The target is deoxyribose-phosphate aldolase from Mycoplasmoides gallisepticum.

Target sequence: MSILNFNKLIDHTNLKANATYEEIERLCHEAIEYGFFSVCVNPAYIRTAKKILLKSPVKVCTVVDFPLGQTFSEQKVYEAKTSIKMGADEIDMVINIPELINGCACVIDEIRQVKKVCGEKILKVIVETALLNEEQIRKATLACIDGGADFIKTSTGFSTRGASLNDIKIMQQASQNKILIKASGGISTARELIEFVKVGADRIGTSRSVKLMQELKTMDLAK

Starting minibinder sequence: NLPADMVVILIRDLSRAEYKNRPAIVEEIQWWIGKLAPGAEKLRKEFQRQVKEALKKPPERVQ

The predicted pose of the binder on its target:
């Protein structure tokens, strides 16, 4: 078995608007079986996931103001606080994308406010790279650092594209090792997973995690 | 080129690893370097140089 343990970098994700209890139950059992880092679910399923995962090391990740990110900072703060109270271990918040594009320092303030209620819990900030040019991705990375986010995250999965290798390269260069990087959206093959990790991704968000692990197994990564 | 990709990933892990964990990571890096094609001597030498450089530095921290 390779020392890398790619399974431990995966946030096993179901954020469908119509996800059923049975689908979330299966998601949680798959995360236990394959040893994924977390499940990532909409807030309505935080308690369900936490209950199923109670005796396992698998974490519960949820989203805030997903997928648009354009509500008020007070509402994002309240949503994050409530989600943590309900059992979330990690928060993936969508940045206010128009304010980021407009160059408003208010996005930094918003990240700070949300991180304050997260405390020691991980905050990841989704910047929706599909809607940004390269300079905007650099500025987003710096804003996430200044705001105190633990991760910058590429994509909601609800835009015109998911993560690209170029997104990660720009984020890695701008990060100066001060923030971790989550790649998400459209990562569907083991080769893609390896390439994203190679260029700097520290976490991978995907709904196709079981397929990825099965593909990795056939690639004979063990000594 | 899977062996090369794995070496790149593992060197990054080496740079972050606690001193006590580094020998195991170095061992796996050498295994993957051994999987490189016979004609890849320039790449093999470059990876060995990077391993030496990583070992000279304390664990990197992301903060």
């Amino acid at each position: 078995m390779s020392i890398l343990n790619f399974n431990k970098l995966i946030d096993h994700t179901n954020l469908k608007a119509n996800a059923t209890y049975e689908e979330i139950e299966r998601l949680c059992h798959e995360a236990i079986e394959y040893g994924f880092f977390s499940v990532c679910v909409n807030p309505a399923y935080i308690r369900t996931a936490k209950k199923i995962l109670l005796k396992s090391p698998v974490k519960v990740c949820t989203v805030v103001d997903f997928p648009l990110g354009q509500t008020f900072s007070e509402q994002k703060v309240y949503e994050a606080k409530t989600s943590i109270k309900m059992g979330a271990d990690e928060i993936d918040m969508v940045i206010n994308i128009p304010e980021l594009i407009n160059g408003c320092a208010c996005v930094i303030d918003e990240i700070r406010q949300v991180k304050k209620v997260c405390g020691e819990k991980i905050l990841k900030v989704i910047v929706e790279t599909a809607l940004l040019n390269e300079e905007q991705i650099r500025k987003a990375t710096l804003a996430c650092i200044d705001g105190g986010a633990d991760f910058i995250k590429t994509s909601t999965g609800f835009s015109t594209r998911g993560a690209s290798l170029n997104d990660i390269k720009i984020m890695q260069q701008a990060s100066q090792n001060k923030i971790l990087i989550k790649a998400s959206g459209g990562i569907s093959t083991a080769r893609e997973l390896i390439e994203f990790v190679k260029v700097g991704a520290d976490r991978i968000g995907t709904s196709r995690s079981v397929k990825l692990m099965q593909e990795l197994k056939t690639m004979d990564l063990a000594k | 080129n899977l062996p090369a990709d794995m070496v790149v990933i593992l060197i990054r892990d080496l740079s972050r690893a606690e001193y006590k964990n580094r020998p195991a990571i170095v061992e796996e890096i050498q295994w993957w370097i051994g999987k490189l094609a016979p004609g890849a001597e320039k790449l093999r030498k470059e990876f060995q140089r990077q391993v030496k450089e990583a070992l000279k530095k304390p664990p990197e921290r992301v903060q």

All structures and effects on binding here are predictions, not measurements, and may be mistaken.

## Variant 1

Problem: What happens when the binder takes M to Q at position 6, R to L at position 12 and E to L at position 28?

Solution: Predicted affinity falls sharply. In the starting design, our first reference, binder M6 rests on target F6, and binder E28 hydrogen-bonds to target S2. Binder R12 bonds to the backbone of target V197 and G200 and pairs with target D202. The variant cannot be placed reliably, and no single mutation can be blamed.

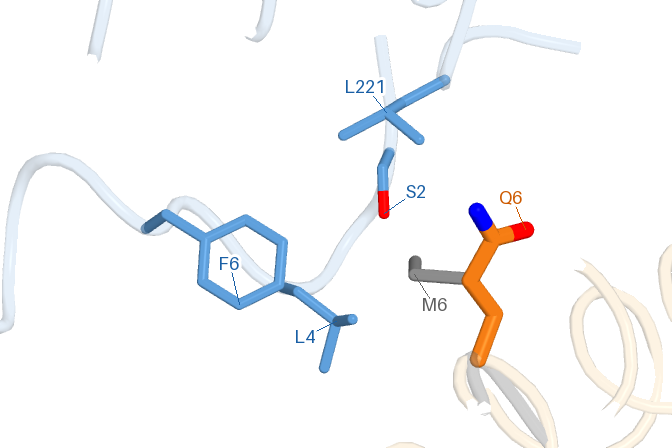
M to Q at position 6, overlaid on the reference pose, with the old side chain gray, the new one orange and target S2, L4, F6 and L221 blue. Here and below, any dashes link polar atoms that lie close in one sampled model; the description keeps to bonds found in a majority of the models.

## Variant 2

Problem: How does M to L at position 6, in the binder's first helix, fare alone?

Solution: It ranks better and becomes the reference. Where methionine touched target F6, leucine lies against target L4 and I194, and binder L10 and I25 gain contact with target I3. Leucine's branched, less flexible side chain may fit this hydrophobic patch more neatly.

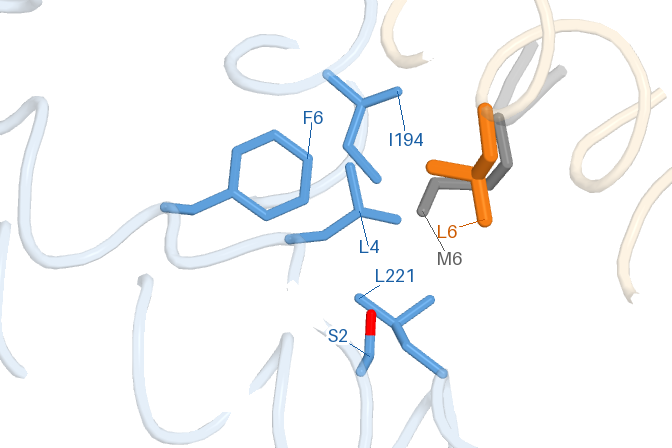
M to L at position 6, with target S2, L4, F6, I194 and L221.

## Variant 3

Problem: What follows from I to S at position 9, R to T at position 12 and E to A at position 60?

Solution: Predicted affinity is far lower. In the reference, binder I9 sits against target F6, V197 and K198, binder R12 bonds to the backbone of target V197, and binder E60 grazes target N177. The variant has no dependable pose. Serine offers little nonpolar surface and threonine lacks arginine's reach, so either could contribute.

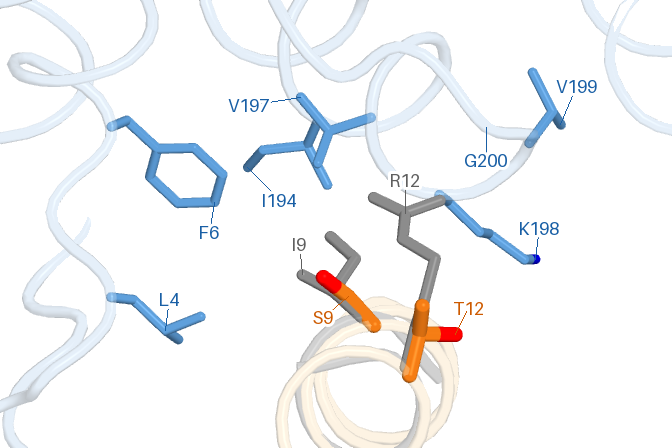
I to S at position 9 and R to T at position 12, overlaid on the reference pose near target F6, V197 and K198.

## Variant 4

Problem: What is the effect of K to L at position 35 with R to P at position 61?

Solution: The variant ranks far worse. Binder K35, in the second helix, has no lasting target contact, and R61, in the binder's tail, only brushes target N177. These contacts do not explain why the pose becomes uncertain. Proline might restrict the tail, or the loss of positive charge might matter.

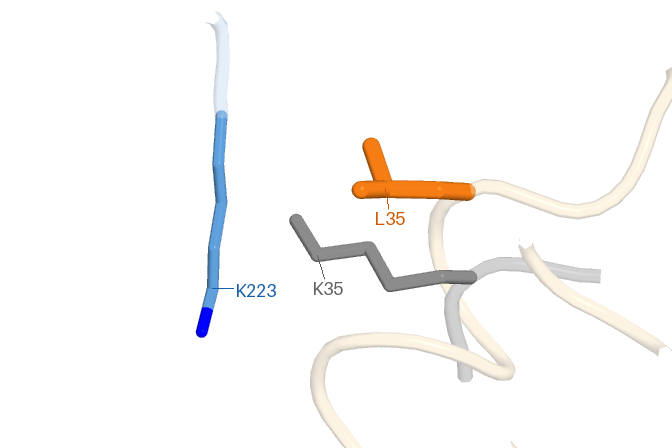
K to L at position 35, with target K223.

## Variant 5

Problem: How does the prediction respond to R to N at position 16?

Solution: Predicted affinity falls steeply. R16, on the binder's first helix, forms a salt bridge with target D202. Asparagine is short and neutral, so it cannot supply that charge pair, which may be why no clear binding position emerges.

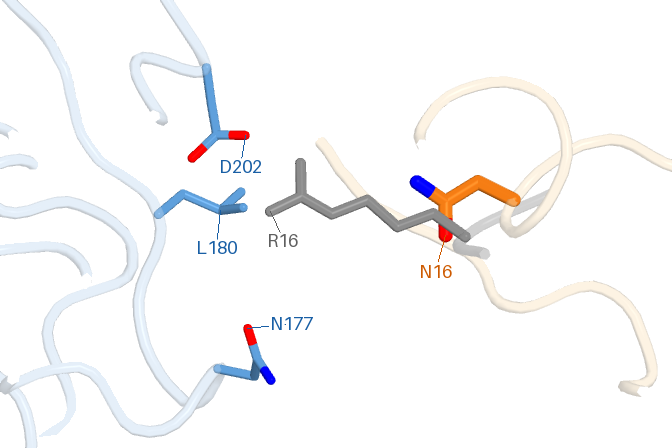
R to N at position 16, with target N177, L180 and D202.

## Variant 6

Problem: Where does L to N at position 6, together with R to L at position 12, leave the design?

Solution: It comes out far behind in the prediction, with no trustworthy pose. A polar amide replaces the leucine facing target L4 and I194, while a hydrocarbon replaces the arginine that bonds to the backbone of target V197. Both look like chemical mismatches, though this variant cannot separate them.

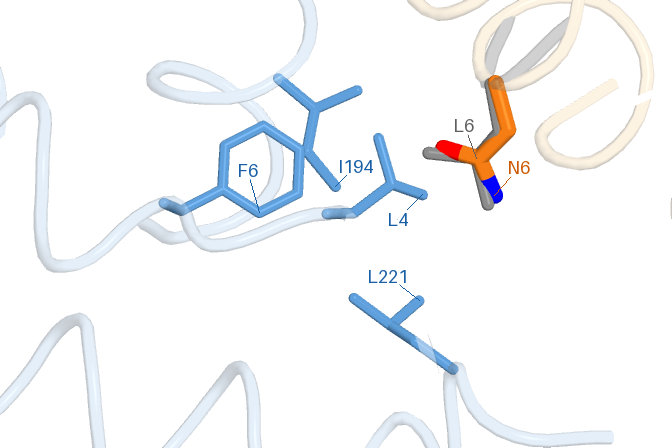
L to N at position 6, overlaid on the reference pose near target L4, F6, I194 and L221.

## Variant 7

Problem: What do I to Y at position 9 and W to T at position 31 do together?

Solution: Predicted affinity is much lower, and the binder's placement is unresolved. Tyrosine may be too bulky for the space that binder I9 fills among target F6, V197 and K198. Threonine also removes the broad ring that binder W31 lays against target K223, so the cause remains open.

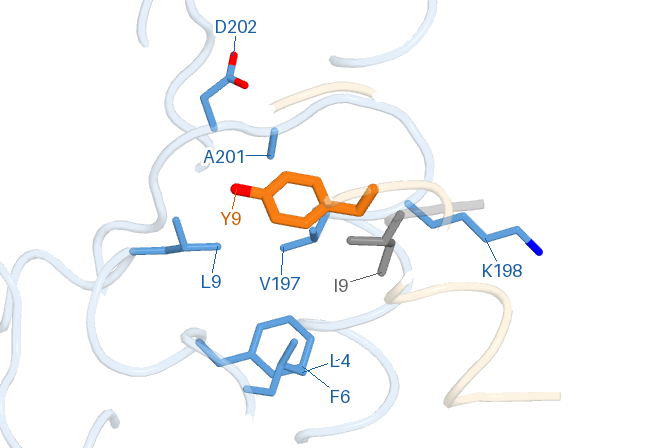
I to Y at position 9, with target residues including F6, V197 and K198.

## Variant 8

Problem: How does a variant with R to Q at position 16 and E to S at position 28 compare?

Solution: It ranks far worse and cannot be positioned with confidence. Glutamine is longer than asparagine but still offers target D202 no positive charge. Serine is probably too short to reproduce binder E28's hydrogen bond to target S2 and its contact with target I3.

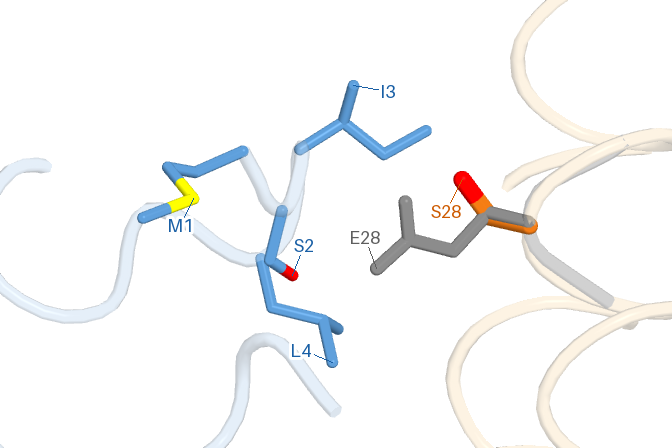
E to S at position 28, overlaid on the reference pose near target M1, S2, I3 and L4.

## Variant 9

Problem: What happens with L to I at position 6 and R to K at position 16?

Solution: Predicted affinity falls a long way, and the pose is unreliable. Isoleucine branches nearer the backbone than leucine and may fit target L4 and I194 less well. Lysine keeps the charge facing target D202 but lacks arginine's forked hydrogen-bonding group. Keeping the chemical class is apparently not enough at one or both positions.

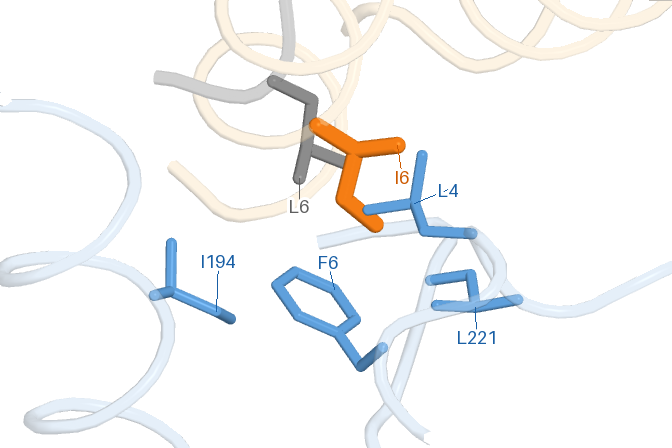
L to I at position 6, with target L4, F6, I194 and L221.

## Variant 10

Problem: What does A to E at position 40, in a binder loop, do?

Solution: Predicted affinity rises, and the mutation joins the reference. Neither side chain holds a contact with the target. Elsewhere, binder R12 gains a hydrogen bond to the backbone of target K198, and binder V62 meets target K178. The benefit seems indirect, and the contacts do not reveal its cause.

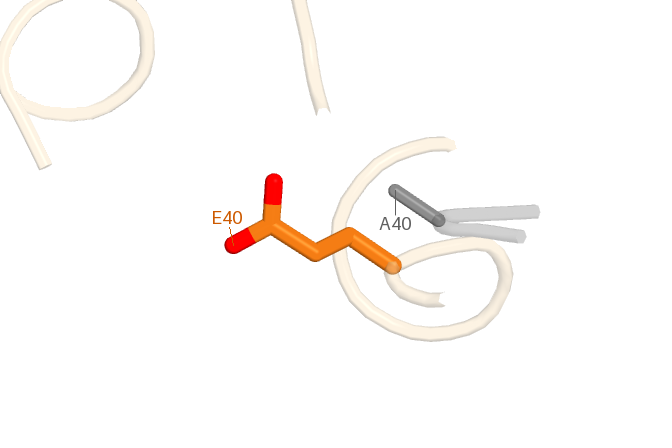
A to E at position 40, with no target residue near enough to draw.

## Variant 11

Problem: How does R to L at position 12 fare by itself?

Solution: It comes out far behind in the prediction. Binder R12 donates hydrogen bonds to the backbone of target V197 and K198, near the end of a helix, where carbonyl oxygens are often available. Leucine's side chain cannot do this, and no convincing pose is found. This mutation alone could account for variants 1 and 6, although their other mutations may also be harmful.

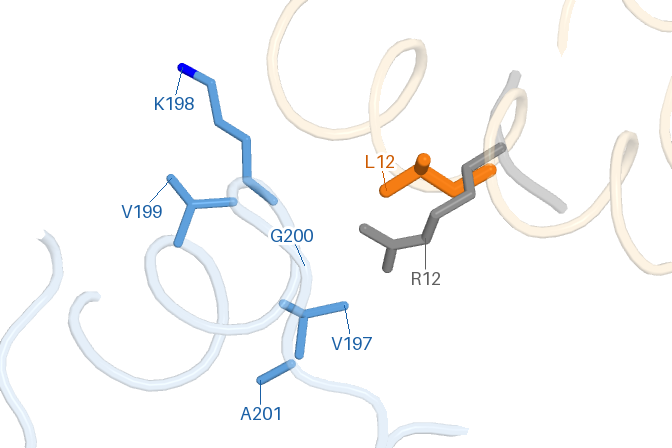
R to L at position 12, with target V197 through A201.

## Variant 12

Problem: What is the effect of V to D at position 62, in the binder's tail?

Solution: Predicted affinity is lower. Valine nestles against target K178, I179 and L180, whereas aspartate keeps no regular contact. Despite the nearby lysine, this patch appears to prefer a nonpolar partner to a negative charge.

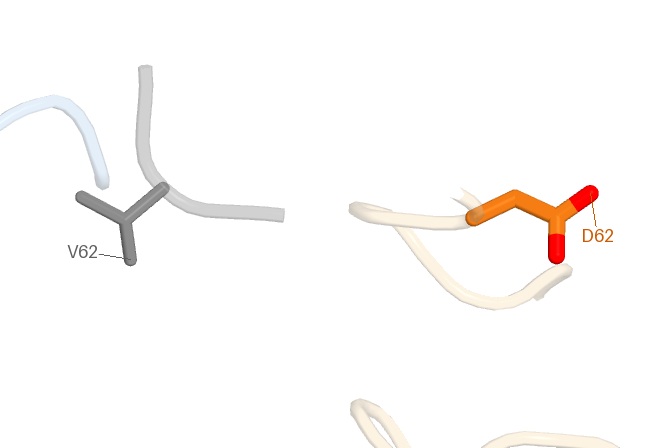
V to D at position 62, with the old binder overlaid on the new pose and no target residue near enough to draw.

## Variant 13

Problem: What follows from N to W at position 1?

Solution: The variant ranks much worse. Asparagine skims target R191, and tryptophan finds no stable partner. Binder L6 and Q63 gain contact with target I194 and K178 respectively, but binder R12 loses its bond to target K198 and binder W31 leaves target K223. The cost may come from this wider rearrangement.

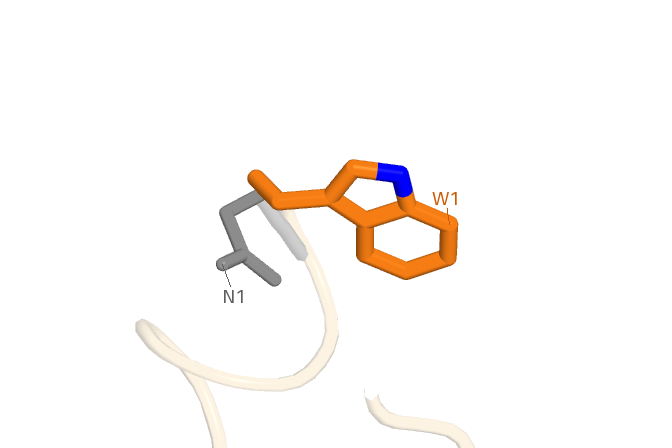
N to W at position 1, with no target residue near enough to draw.

## Variant 14

Problem: How do E to L at position 60 and V to I at position 62 change the prediction?

Solution: Predicted affinity is higher, and both mutations enter the reference. The local contacts do not explain it. Binder L60 only grazes target N177, to which glutamate hydrogen-bonded, and binder I62 keeps just a light touch on target L180.

Elsewhere, binder L6 reaches target L221 and binder E28 settles against target S2. Binder R12 trades its bond to target K198 for a salt bridge with target D202. These shifts may outweigh the losses, but neither mutation can be credited alone.

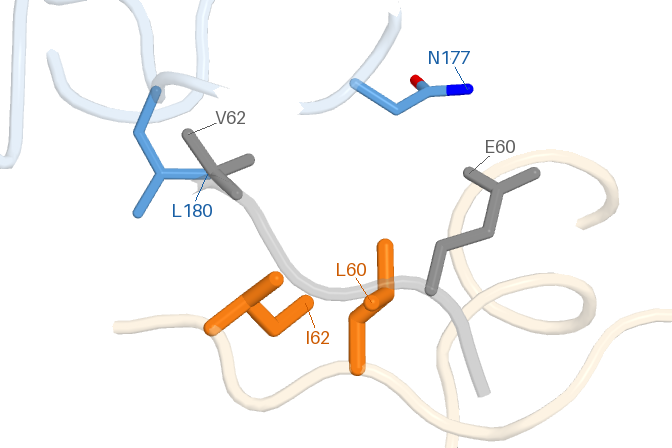
E to L at position 60 and V to I at position 62, with the old binder overlaid on the new pose near target N177 and L180.

## Variant 15

Problem: Where does I to L at position 11, in the first helix, leave the binder?

Solution: It comes out ahead in the prediction and is the new reference. Neither residue consistently touches the target, but binder L60 and I62 now lean on target N177, with I62 also reaching target K178. Binder D5 no longer sits near the like charge of target E195, while binder L6 loses target L221 and binder R12 loses its salt bridge. Leucine favors helices more than isoleucine does, which might subtly alter how the binder sits.

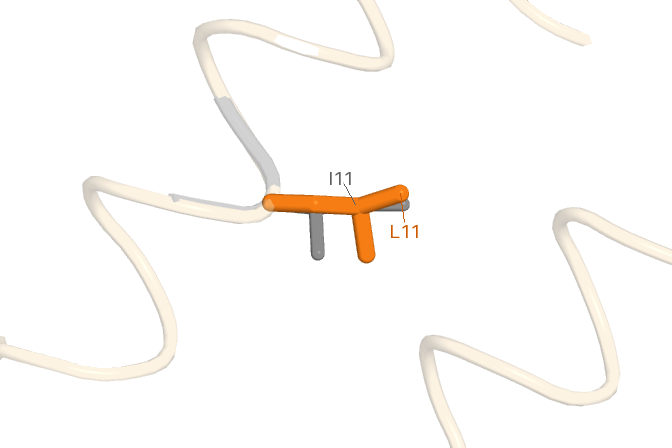
I to L at position 11, with no target residue near enough to draw.

## Variant 16

Problem: What happens with S to R at position 15, I to V at position 25 and E to D at position 27?

Solution: Predicted affinity rises, and all three mutations are kept. Position 15 has no persistent target contact before or after. The shorter side chains at 25 and 27 give up contact with target I3 and a faint touch on target K223, respectively. Binder W31 also leaves target K223, while binder L6 regains target L221. These contacts give no clear reason for the gain.

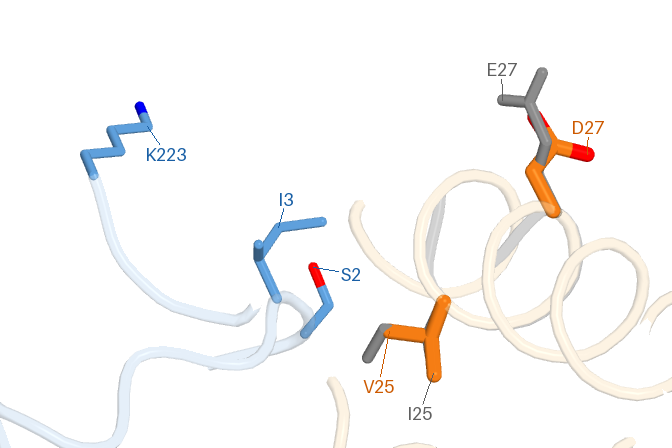
I to V at position 25 and E to D at position 27, with target S2, I3 and K223.

## What the predictions favor

Variant 16 is the best design overall, with far higher predicted affinity than the start. Its new residues are L6, L11, R15, V25, D27, E40, L60 and I62.

Final sequence: NLPADLVVILLRDLRRAEYKNRPAVVDEIQWWIGKLAPGEEKLRKEFQRQVKEALKKPPLRIQ

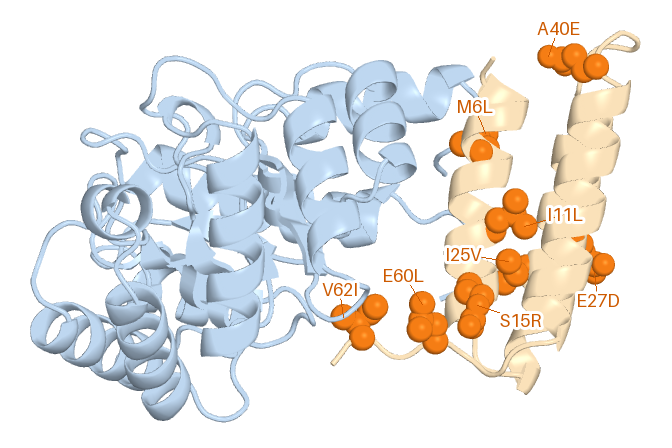
The final complex, with the target pale blue, the binder pale orange and side chains that differ from the start as orange spheres.

In the confidently modelled final complex, the binder's first helix carries most of the interface. Its L2, L6, I9 and L10, helped by W32 from the second helix, cover a hydrophobic surface formed by target L4, F6, I194, V197, M219 and L221. The predictions favor leucine over methionine at position 6. They also support keeping isoleucine at 9, though its replacements are tested only alongside other mutations.

Beside that surface, the predictions favor arginine at binder position 12, which bonds to the backbone of target V197 and A201, and at 16, which pairs with target D202. Binder D5 forms salt bridges with target R191 and K198, but no variant tests it. In the tail, a branched nonpolar residue at 62 suits target N177 through L180.

The single mutations argue against leucine at 12, asparagine at 16, aspartate at 62 and tryptophan at 1. With less certainty, the combined ones warn against polar residues at 6 or 9, and against assuming that similar side chains are interchangeable at 6 and 16. Positions without a direct contact also deserve attention, since leucine at 11 and glutamate at 40 each raise predicted affinity.